The target was a tail protein, possibly a single domain of it.

Target sequence: MTDLEMIGQAYVEWYHCNDKIHTVYEELKSHMEDSSPTITDYTDESFKNTLSLLSEKMLNCLHEATQAYDELNGLMLNYLIKQAS

Starting minibinder sequence: NKVTEAMKNYARAAKRFFNAAKKKEFKSEEDKHDFMEALDEFMEGRKAYRKAWKDAKDNPDKLSAEELLEIAEVWEESSEDLIEAYLQ

All structures and effects on binding described here were computed with a predictive model, and none was measured.

## Round 1: Y86F

The substitution Y86F, in the binder's third helix, lowered predicted affinity. Tyr86 had packed against the target's Leu72 and Met76 and hydrogen-bonded to its Asn73. Phenylalanine, lacking the hydroxyl, lost that bond and lay against Ile7, Met76, Tyr79 and Leu80 instead. The binder's Glu80, Ile83 and Leu87 each lost a contact too, so the cost may have been spread along the helix. The starting design was retained.

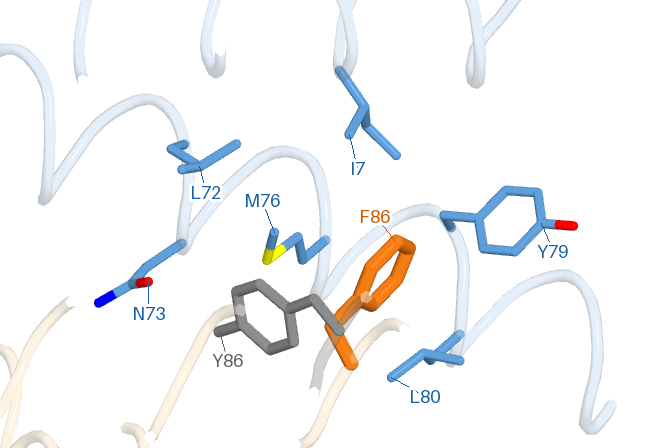
Y86F near target Leu72, Asn73, Met76 and Leu80, with the old side chain gray, the new one orange and target residues blue. Each close-up shows one of several predicted models, with close polar atoms joined by dashes; a bond that most other predictions lack is treated as absent in the text.

## Round 2: F17Y and Y86Q

Together, F17Y in the first helix and Y86Q produced a large predicted loss. Tyr17 still touched the target's Leu77 but no longer its Leu80, while Gln86 preserved the contacts with Asn73 and Met76 and gave up Leu72. Both substitutions brought more polar side chains to largely hydrophobic surfaces, a plausible penalty that could not be apportioned between them. Neither was kept.

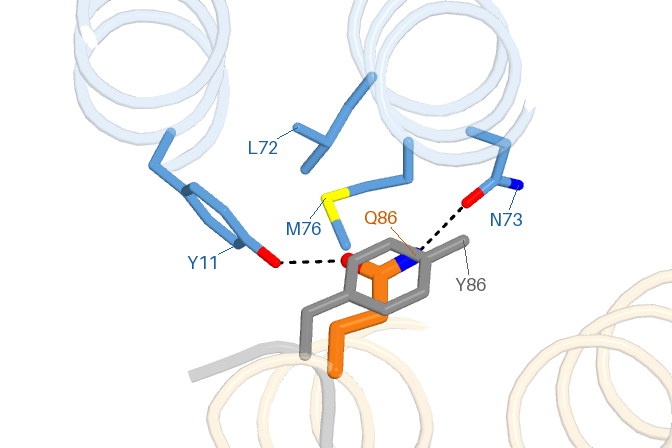
Y86Q beside target Leu72, Asn73 and Met76.

## Round 3: L68Y

With L68Y in the third helix, the binder was far less likely to bind, by the model. Leu68 had rested against the target's Ser55 and Leu59, whereas the variant could not be placed reliably on the target at all. Tyrosine was perhaps too bulky for this site, and leucine stayed.

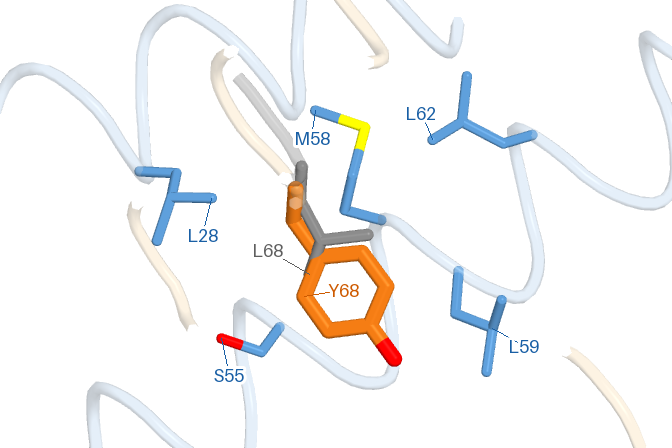
L68Y with target Ser55, Met58 and Leu59.

## Round 4: S78M

Predicted affinity fell with S78M, also in the third helix. Ser78 had only grazed the target's Tyr69, and methionine reached far enough to pack against it. However, the binder's neighboring Ser79 lost both its own Tyr69 contact and its hydrogen bond to the target's Trp14. The longer side chain may have disturbed more than it added, and it was discarded.

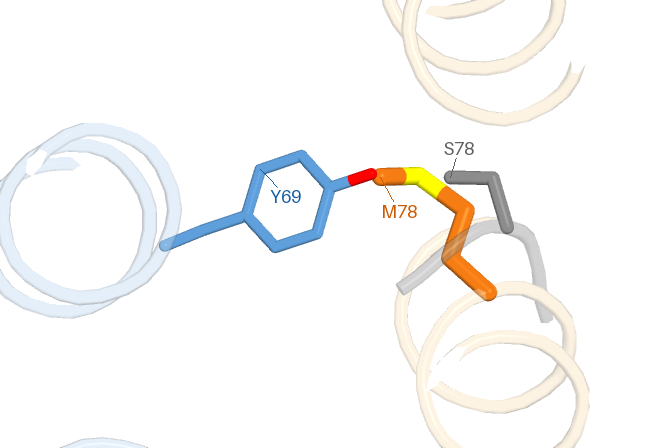
S78M next to target Tyr69.

## Round 5: A11S

A11S, in the first helix, gave a predicted gain. Ala11 had made only marginal contact with the target's Tyr69, to which serine formed a hydrogen bond. Adding a hydroxyl with little extra bulk apparently outweighed the loss of packing between the binder's Ile83 and the same tyrosine. This variant became the best design so far.

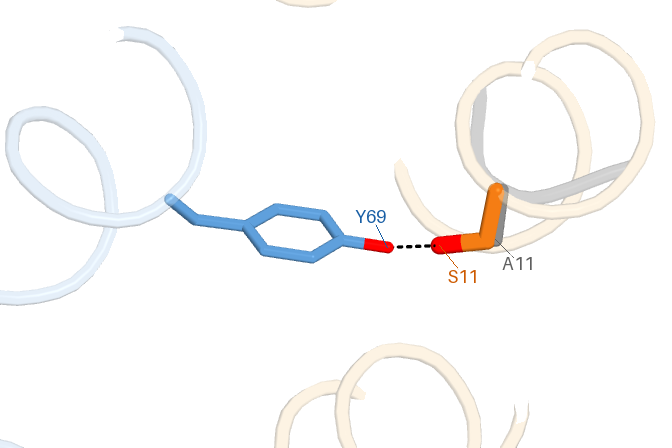
A11S and target Tyr69.

## Round 6: F17G

Introducing F17G into the A11S design caused a predicted loss. Phe17 had covered the target's Leu77 and Leu80, but glycine scarcely reached Leu77, and the binder's Glu76 also lost its hydrogen bond to the target's His22. Removing the side chain probably left hydrophobic surface uncovered, and glycine tends to destabilize helices. Phe17 was retained.

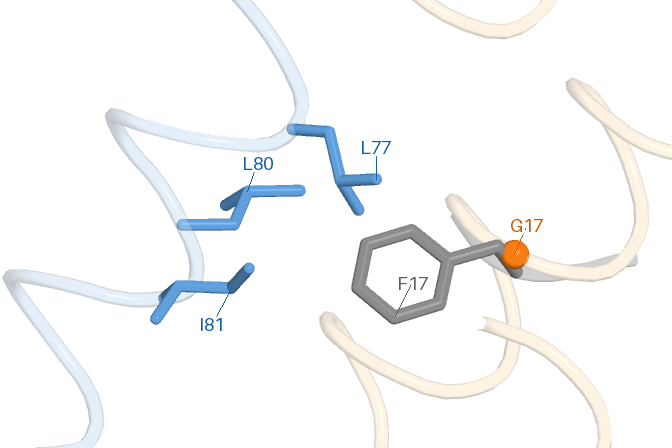
F17G facing target Leu77, Leu80 and Ile81.

## Round 7: W75F

Predicted affinity rose with W75F, in the middle of the third helix. Trp75 had contacted the target's Trp14, Asn18, Ile21 and Ala65. Phenylalanine gave up Asn18, kept the others and added Thr66 and Tyr69, while the binder's Ile83 regained its Tyr69 contact. The smaller ring seemed to fit this mostly nonpolar site better, and it was carried forward with A11S.

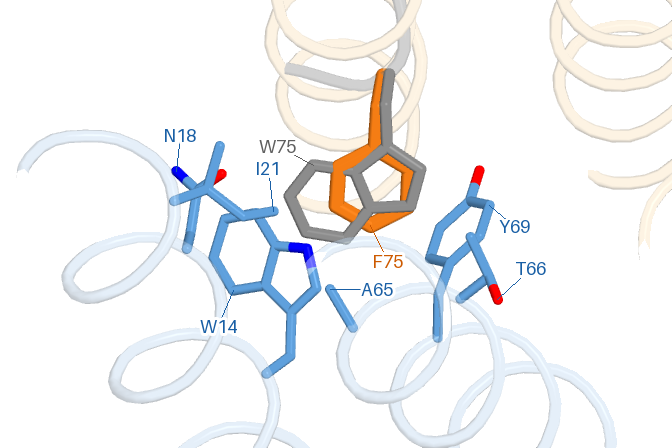
W75F among target Trp14, Asn18, Ile21, Ala65, Thr66 and Tyr69.

## Round 8: M7L and L82T

Combining M7L in the first helix with L82T in the third made binding more likely, by the model. Met7 had no consistent partner, whereas Leu7 packed against the target's Tyr69. Thr82 maintained the packing of Leu82 on that tyrosine and added a hydrogen bond to it. Either substitution, or both, could have been responsible. The binder's Tyr86 meanwhile lost its bond to the target's Asn73, suggesting that this bond was dispensable. Both substitutions entered the best design so far.

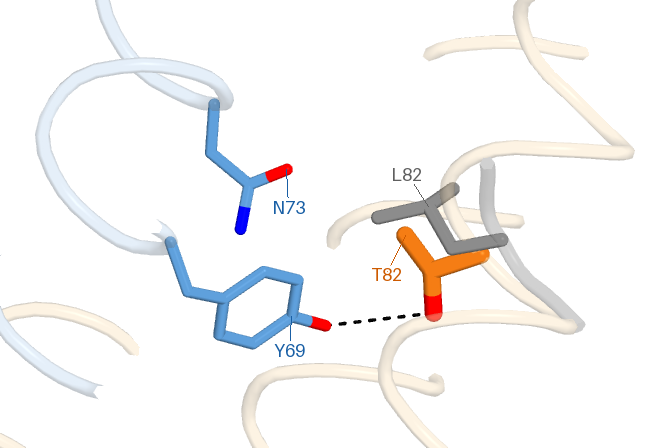
L82T beside target Tyr69 and Asn73.

## Round 9: E66K

E66K, near the start of the third helix, left predicted affinity essentially unchanged. Glu66 had packed against the target's Met32, which lysine only brushed. Tolerance of a charge reversal suggested that this contact contributed little. The substitution was not adopted.

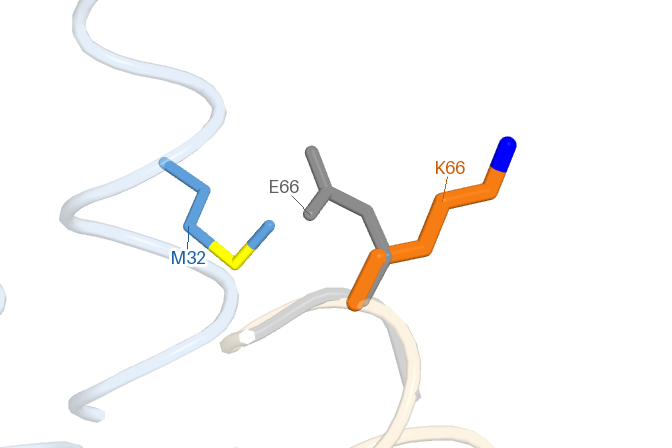
E66K near target Met32.

## Round 10: R46N

A large predicted loss followed R46N, in the second helix. Arg46 had engaged the target's Asp70 through a salt bridge, packing and a hydrogen bond to its backbone. With asparagine, the binder adopted a different pose, in which Asn46 hydrogen-bonded to the target's Asn18. The short, neutral side chain presumably could not replace an anchor that had oriented the binder. Arg46 stayed.

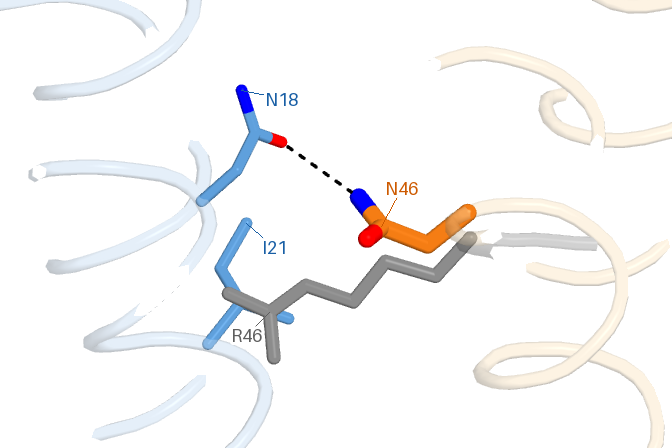
R46N with target Asn18 and Ile21, the old binder superimposed on the new pose.

## Round 11: K57R

By the model, the binder was about as likely to bind after K57R, in the second helix. Lys57 had contacted the target's Leu59 and His63 and hydrogen-bonded to Asn60, while arginine retained only His63. The contacts did not explain why this loss cost so little. Lysine was kept.

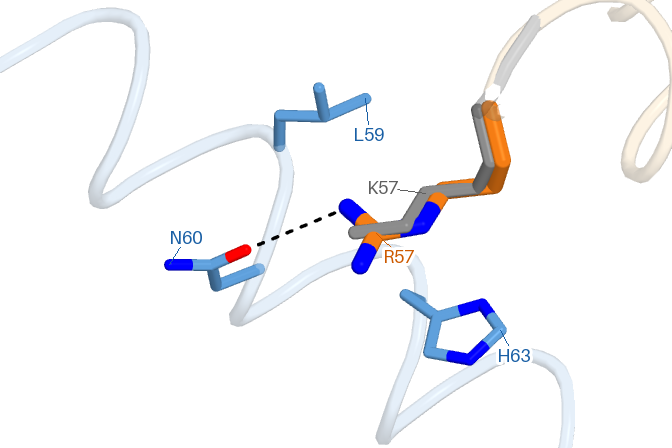
K57R alongside target Leu59, Asn60 and His63.

## Round 12: F17L

Predicted affinity held steady with F17L. Leucine kept the phenylalanine's contact with the target's Leu77 but not with Leu80. Set against the glycine result, this implied that a sizeable hydrophobic side chain sufficed here, aromatic or not. The best design so far was unchanged.

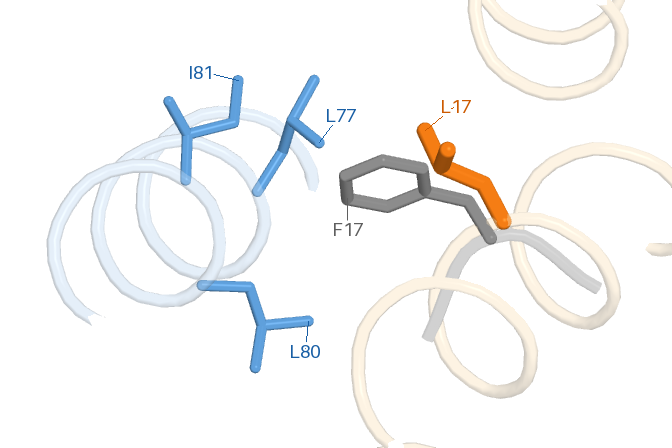
F17L opposite target Leu77, Leu80 and Ile81.

## Round 13: L69Y

L69Y, in the third helix, sharply reduced predicted affinity. The binder's Leu69 had nestled among the target's Tyr25, Leu28, Lys29 and Met32. Tyrosine gained a hydrogen bond to Tyr25 but lost Leu28 and Met32, as did the binder's nearby Ala65. The larger ring probably pushed this end of the helix off the hydrophobic patch, and it was rejected.

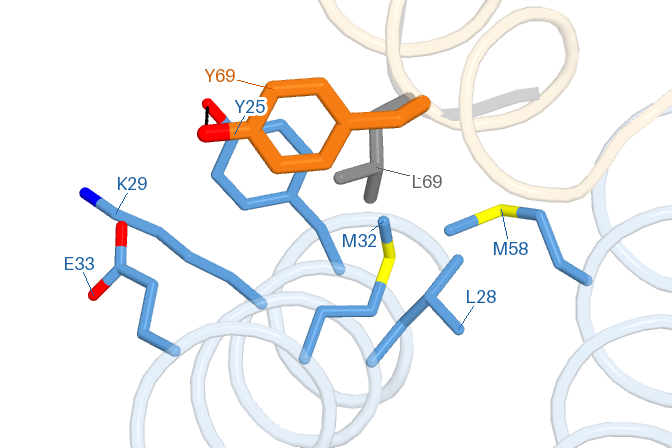
L69Y amid target Tyr25, Leu28, Lys29 and Met32.

## Round 14: L69W and S79Y

Pairing L69W with S79Y, both in the third helix, brought a large predicted loss. Leu69 had occupied the patch around the target's Leu28, and Ser79 had hydrogen-bonded to Trp14 while packing against it and the target's Tyr69. The variant had no dependable modelled pose. Crowding at either site was plausible, although the two effects could not be separated, and neither substitution was kept.

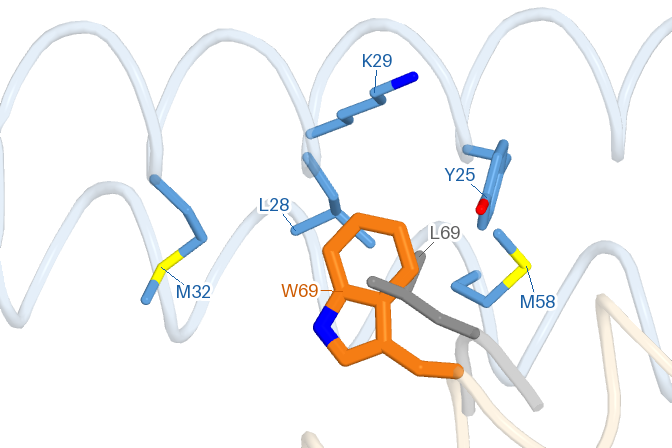
L69W with target Tyr25, Leu28, Lys29 and Met32.

## Round 15: L39N

L39N, in the second helix, yielded neither a clear predicted gain nor a loss. Leu39 had packed against the target's Ile81, which asparagine only skimmed. The binder's Phe17 picked up a contact with Ile81, possibly compensating. Leu39 remained.

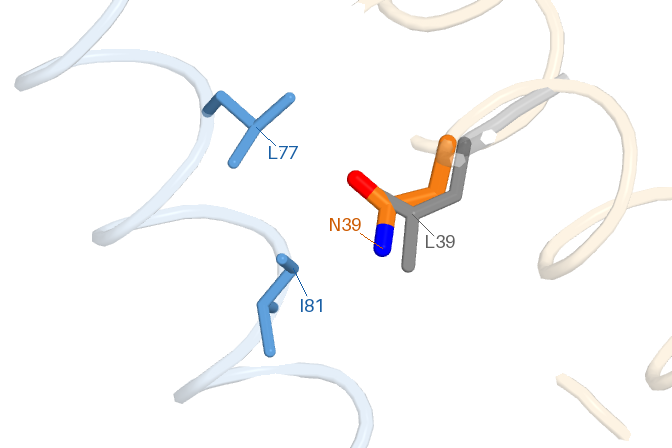
L39N near target Leu77 and Ile81.

## Round 16: L87H

With L87H, at the end of the third helix, predicted affinity fell. Leucine and histidine both lay just within reach of the target's Tyr11, so local contacts offered no explanation. Farther away, the binder's Glu76 lost its bond to the target's His22, but that had also happened with K57R at no evident cost. The substitution was dropped.

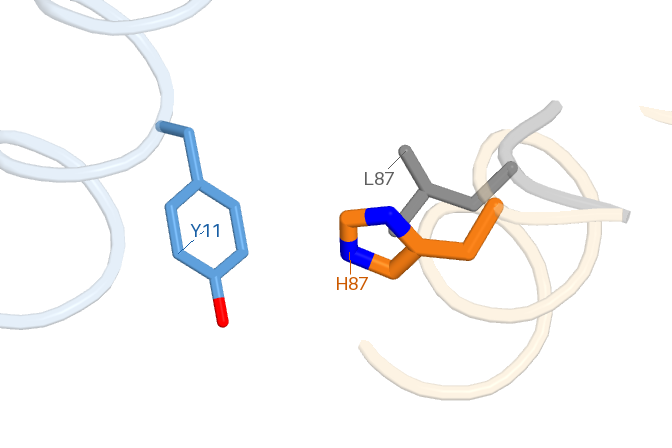
L87H beside target Tyr11.

## The resulting design and the target's preferences

The best design overall came from round 8 and carried M7L, A11S, W75F and L82T. Its predicted affinity was far above that of the starting design, and its interface was modelled with confidence.

Final sequence: NKVTEALKNYSRAAKRFFNAAKKKEFKSEEDKHDFMEALDEFMEGRKAYRKAWKDAKDNPDKLSAEELLEIAEVFEESSEDTIEAYLQ

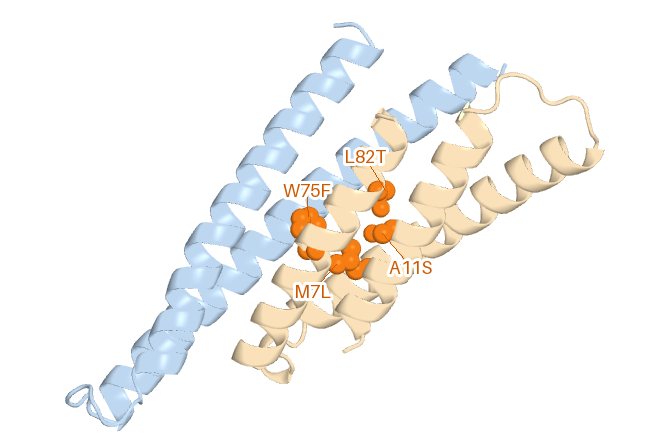
The final complex, with the target pale blue, the binder pale orange and side chains that differ from the start shown as orange spheres.

The predictions favored a binder that surrounded the target's Tyr69, with small hydroxyl-bearing residues at positions 11 and 82 and leucine at 7, although the last two were only tested together. They also favored arginine at 46 against the target's Asp70, phenylalanine over tryptophan at 75, tyrosine over phenylalanine at 86, and phenylalanine or leucine at 17 against the target's Leu77. Leucines at 68 and 69 appeared well matched to the patches around the target's Leu59 and Leu28, respectively. Binder positions 39, 57 and 66 tolerated the changes tried.

The changes to avoid, by the model, were large aromatics at 68 or 69, a short neutral residue at 46, glycine at 17, methionine at 78 and histidine at 87. Overall, the predictions favored modestly sized side chains that added packing or a hydrogen bond without displacing their neighbors.